Fitting a nanobody to ribosomal protein bL17

An arginine stands on one strand of bacterial bL17, a protein of the large ribosomal subunit, with a glutamate and a patch of leucine and isoleucine close by. It offers a binder a positive charge, a long hydrocarbon stem and a backbone open to hydrogen bonding. Here a nanobody is mutated against this site, and each new design is compared with the baseline, the best design so far. Every structure and outcome below is predicted by computation, and none is measured.

The target sequence: MRHRKAGKKLSRNASHRRALLRNLVTELLRHGRIKTTLAKAKAMQSVAEKMITLGKRGDLHARRQALSFIQSKDMVHELFDTIAARYADRHGGYTRVLKLGQRQGDAAHIAIIELVEEK

The starting nanobody: QVQLVESGGGLVQAGGSLRLSCAVSGRTFNIYAMGWFRQAPGKEREFVATIIGGVDYTLYADSVKGRFTISRDTAKNMVFLQMNSLKIEDTALYYCAVALKMAETVAELKTQYDYWGQGTQVTVSS

Residues are numbered sequentially along each chain, without an antibody numbering scheme. The arginine is the target's R33. At the start, the nanobody's Y32 in CDR1 lies against it and hydrogen bonds to the target's E114. In CDR2, the backbone of G53 hydrogen bonds to R33, V55 rests on the target's R33, I34 and I112, and Y57 covers its L100 and I112. From CDR3, M102 meets the target's R96, E114 and V116, E104 meets R96, and V106 meets L100.

What happens with N30R in CDR1, together with G53V and Y57W in CDR2?

Result: The design scores above the starting nanobody and becomes the baseline. N30 only grazes the target's E117 and K119, whereas the longer arginine hydrogen bonds to the backbone of E118. V53 keeps the backbone bond to the target's R33, and W57 stays on L100 but leaves I112. An arginine plausibly suits this glutamate-rich end of the target, though the mutations arrive together and none can claim the gain alone.

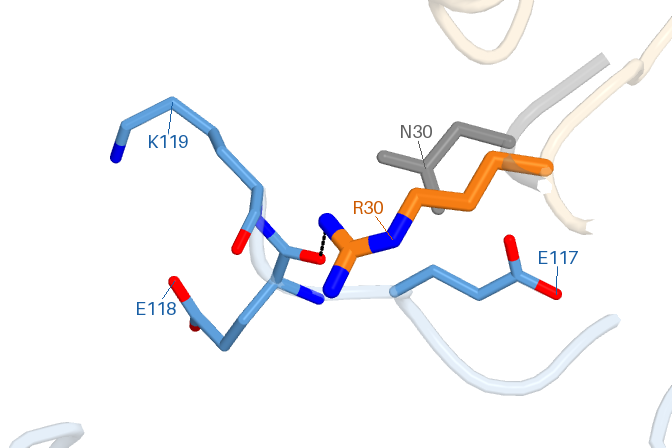
N30R beside the target's E117, E118 and K119, with the old side chain in gray, the new one in orange and target residues in blue. Only one of the repeated predictions is pictured each time, with dashes for its possible hydrogen bonds; some don't hold up in repeat predictions, and the text doesn't count them.

How does V55L in CDR2 fare?

Result: It scores far below the baseline. Leucine touches the same target residues as valine, R33, I34 and I112, so the contacts alone don't explain the drop. One possibility is that the spot fits a compact side chain that branches near the backbone, and leucine is too long.

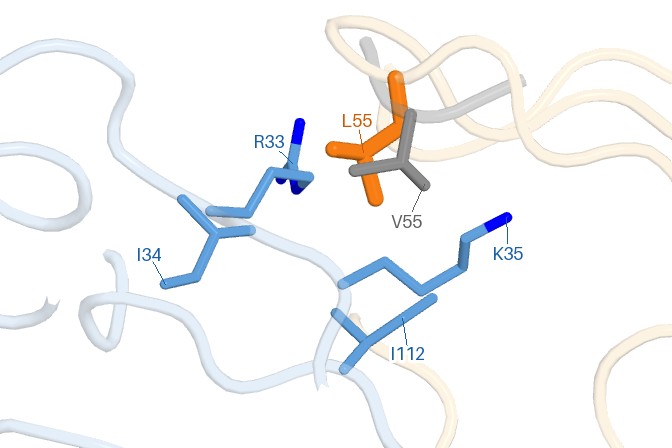
V55L with the target's R33, I34, K35 and I112.

What does T105L do in CDR3?

Result: The mutation is predicted to be strongly deleterious. T105 makes only glancing contact with the target's L98. A leucine might seem a natural partner there, but the variant cannot be placed reliably on the target, leaving no new contacts to inspect.

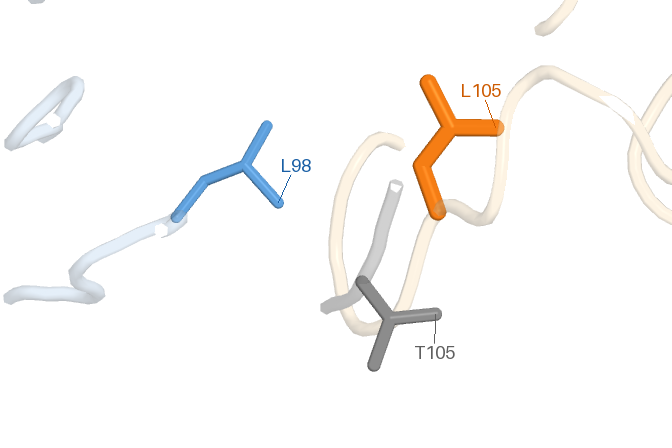
T105L laid onto the earlier design's pose, near the target's L98.

What about Y32M, V55A and L109F, one in each CDR?

Result: Together they score far below the baseline. M32 still lies against the target's R33 and E114, and F109 skims L98 just as leucine does. A55 keeps I112 but trades R33 and I34 for K35. Elsewhere, the nanobody's W57 picks up the target's G101 and R103, and its M102 picks up I112, while V53 loses its backbone bond to R33. The looser hold around R33 may outweigh the additions.

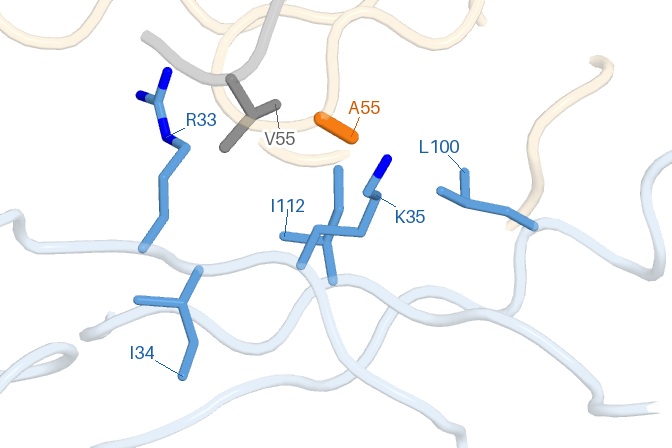
V55A among the target's R33, I34, K35, L100 and I112.

How does the nanobody respond to I52T in CDR2?

Result: This design falls far below the baseline. I52 rests against the target's I112, and with threonine no dependable binding arrangement emerges. Threonine is smaller and carries a hydroxyl, so it probably makes a poor partner for that hydrocarbon surface.

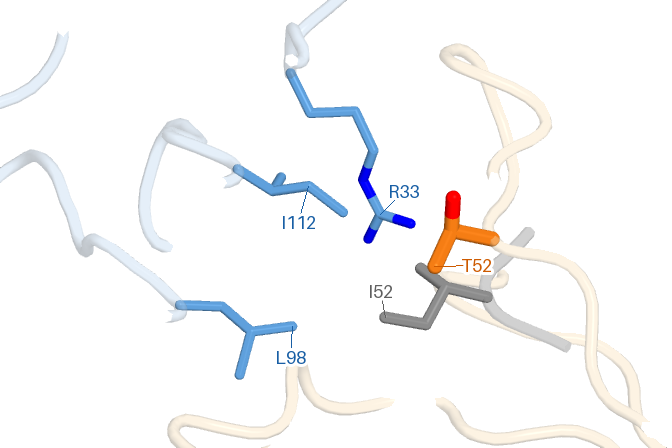
I52T with the target's R33, L98 and I112.

What is the effect of T105I in CDR3?

Result: The prediction is strongly deleterious. Isoleucine branches near the backbone as threonine does, yet the nanobody's placement again becomes uncertain. Since T105 hardly meets the target's L98, its small size or its hydroxyl may matter more to the shape of the loop than to any direct contact.

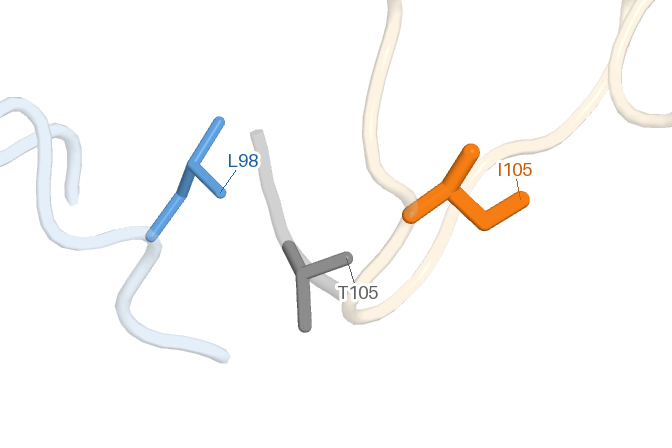
T105I superimposed on the earlier design's pose, beside the target's L98.

Where do R30Y and Y32W in CDR1, plus M102L in CDR3, take the design?

Result: It scores far below the baseline. The mutations replace the arginine that bonds to the target's E118 backbone, enlarge the ring on R33 and E114, and put a branched side chain where methionine meets E114. The model finds no convincing complex, and the blame cannot be divided among them.

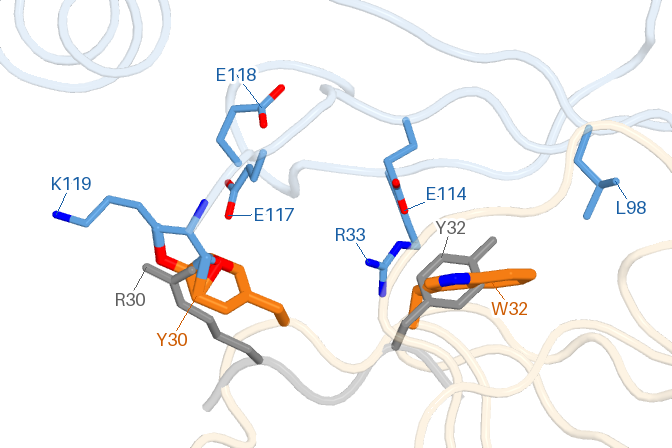
R30Y and Y32W with the target's R33, L98, E114, E117, E118 and K119.

How does the combination of Y32I, I52L and E104Y perform?

Result: The set is predicted to be strongly deleterious. It removes the ring against the target's R33 and E114, reshapes the side chain on I112, and gives up the salt bridge that E104 makes with the target's R96 in the baseline. With the variant's position unresolved, any of these could be responsible.

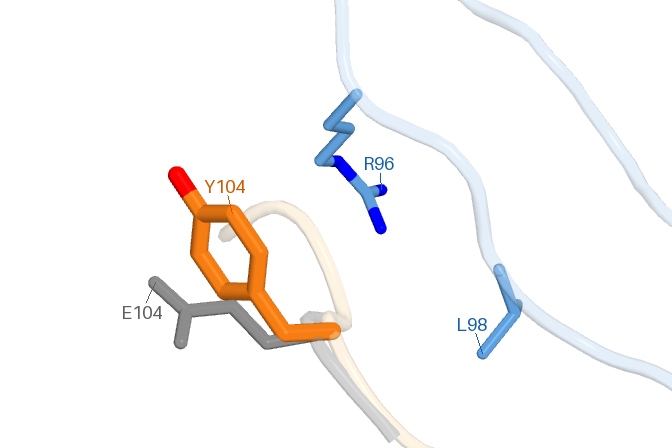
E104Y near the target's R96 and L98.

What if Y32A accompanies V55A and L109F?

Result: The score lands far below the baseline. The alanines strip away most of the side chains that meet the target's R33, I34, I112 and E114, while phenylalanine adds bulk at a position that only brushes L98. No trustworthy pose remains. Lost packing is a reasonable guess, though no mutation is isolated here.

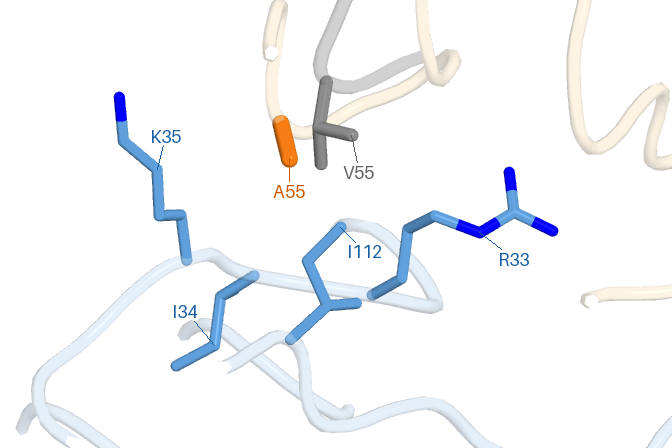
V55A facing the target's R33, I34, K35 and I112.

And T105Y in CDR3?

Result: Tyrosine is predicted to be strongly deleterious, and the nanobody finds no clear seat on the target. Like leucine and isoleucine, it is bulkier than the threonine beside the target's L98. It also has a hydroxyl, which suggests that size or loop shape is the common problem.

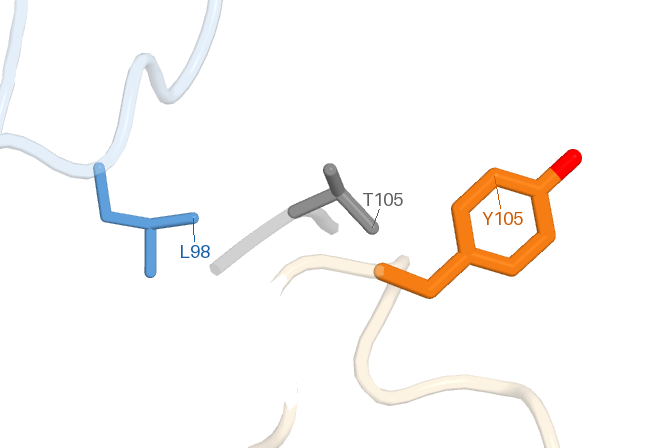
T105Y placed on the earlier design's pose, next to the target's L98.

What comes of Y32K in CDR1 with I52V and W57L in CDR2?

Result: This design scores far below the baseline. Lysine puts a positive charge where a ring lay against the target's R33 and E114, and the other mutations shrink the side chains on I112 and L100. The predicted complex is too uncertain to show which loss matters.

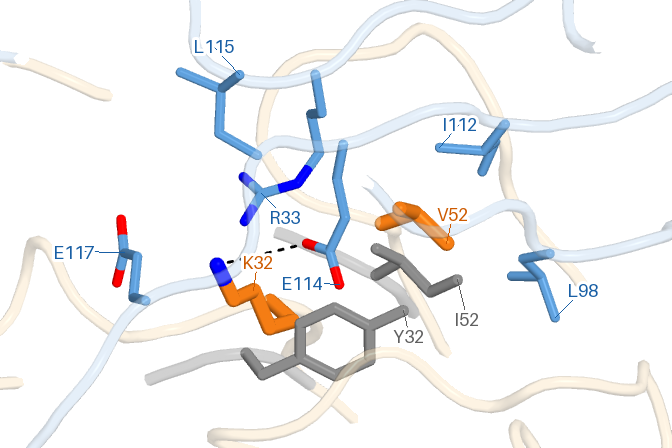
Y32K and I52V with the target's R33, L98, I112, E114, L115 and E117.

How does V55T in CDR2 compare?

Result: It scores below the baseline. Threonine keeps the target's R33 and I112 but loses I34, while the nanobody's W57 gains a contact with K35. Threonine is nearly valine's shape, with a hydroxyl in place of a methyl. Taken with the steeper fall for leucine, this suggests that the position needs both valine's size and its nonpolar surface.

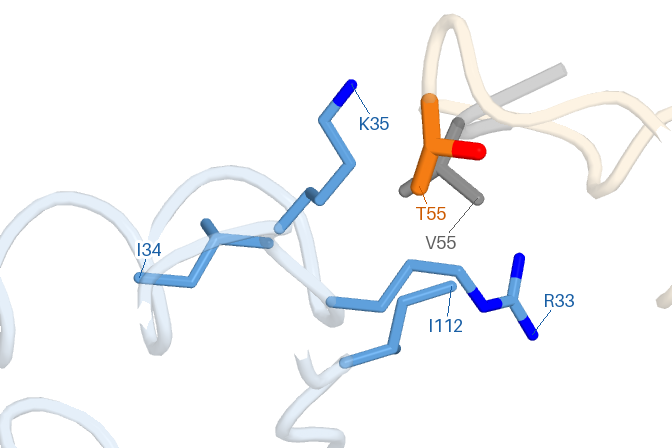
V55T beside the target's R33, I34, K35 and I112.

What do V53D and W57Y in CDR2 do alongside M102R in CDR3?

Result: The combination is predicted to be deleterious. D53 keeps the backbone bond to the target's R33 and adds a salt bridge to it, Y57 stays on L100, and the nanobody's D56 gains a backbone bond to K35. R102 leaves the target's E114 for R96 and V116, bringing positive charges together. Losing the methionine's packing may be the cost, but that is untested alone, and the new salt bridge does not rescue the set.

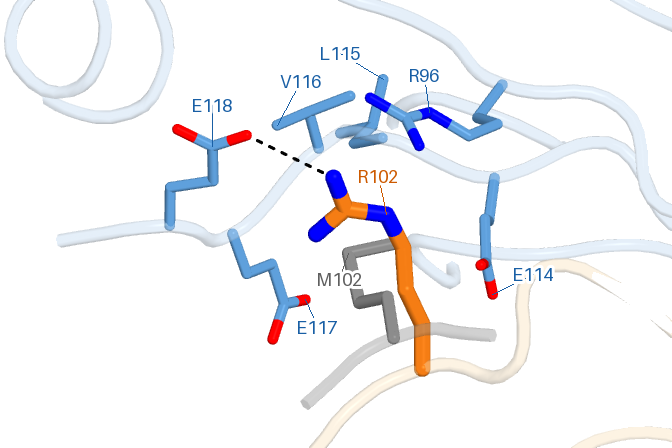
M102R with the target's R96, E114, L115, V116, E117 and E118.

What does reversing a charge with E104R in CDR3 do?

Result: The design scores above the baseline and takes its place. E104 forms a salt bridge with the target's R96, and R104 instead sets a like charge near it. The contacts do not account for the gain, but they suggest that this salt bridge is dispensable. R104 is carried forward with R30, V53 and W57.

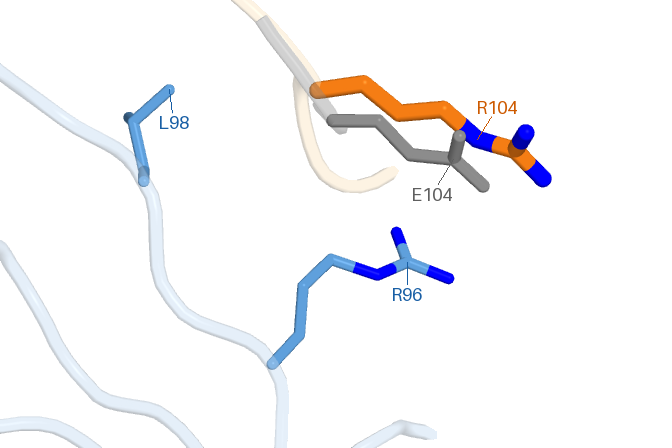
E104R next to the target's R96 and L98.

How does Y32L in CDR1 turn out?

Result: Leucine scores below the baseline. It still touches the target's R33 but loses tyrosine's packing and hydrogen bond with E114. The nanobody shifts, with its V55 gaining the target's K35 and its M102 losing V116. A branched side chain may support the arginine less well than a flat ring does.

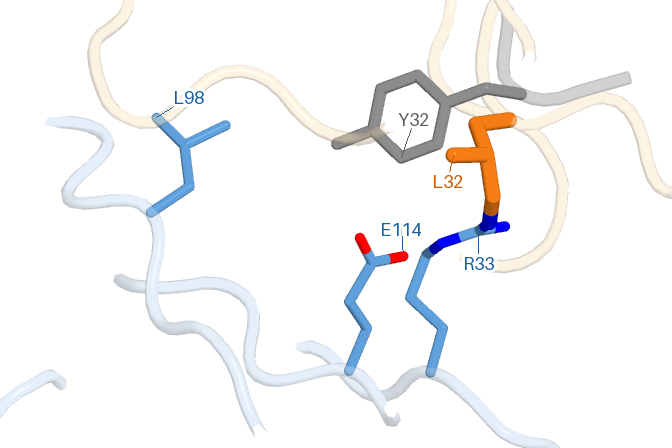
Y32L with the target's R33, L98 and E114.

What is the outcome of Y32F at the same position?

Result: The mutation is predicted to be beneficial and is kept. Phenylalanine also stays on the target's R33 and gives up E114, and M102 again loses V116. This time, however, the nanobody's R30 forms a salt bridge with E114 and hydrogen bonds to the backbone of the target's G32 and L115. Removing the hydroxyl may free E114 for R30, while keeping the ring may preserve the fit that leucine disturbs.

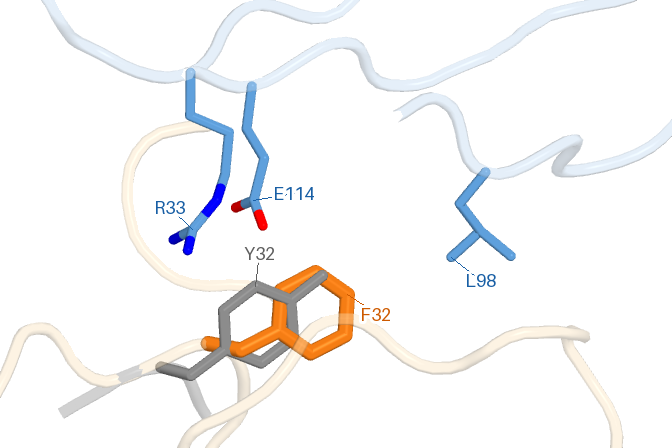
Y32F against the target's R33, L98 and E114.

The best design overall carries N30R, Y32F, G53V, Y57W and E104R. It scores far above the starting nanobody, and its interface is predicted with confidence.

Its sequence: QVQLVESGGGLVQAGGSLRLSCAVSGRTFRIFAMGWFRQAPGKEREFVATIIVGVDWTLYADSVKGRFTISRDTAKNMVFLQMNSLKIEDTALYYCAVALKMARTVAELKTQYDYWGQGTQVTVSS

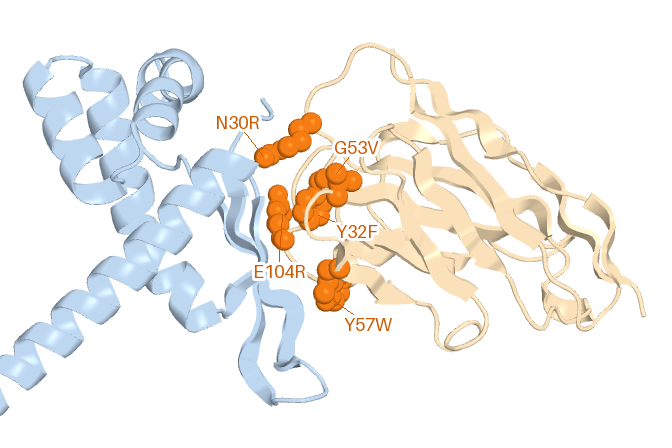
The final complex, with the target in pale blue, the nanobody in pale orange and the side chains that differ from the start as orange spheres.

The predictions favor a binder built around the target's R33, with backbone hydrogen bonds from positions 31 and 53 and a phenylalanine ring at 32. Beside these, an arginine at 30 pairs with the target's E114 and E117. The target's I112 calls for closely fitted nonpolar side chains, isoleucine at 52 and valine at 55. In the final model, the nanobody's W57 and V106 cover the target's L100, and M102 spans R96, V97, L98, I112 and E114, though none of these is tested alone. Arginine is favored over glutamate at 104, for reasons the contacts leave open.

The predictions argue against threonine at 52 or 55, a longer side chain at 55, leucine in place of the ring at 32, and extra bulk at 105. They also favor caution with charge pairing, since a salt bridge to this target is no guarantee of a better design.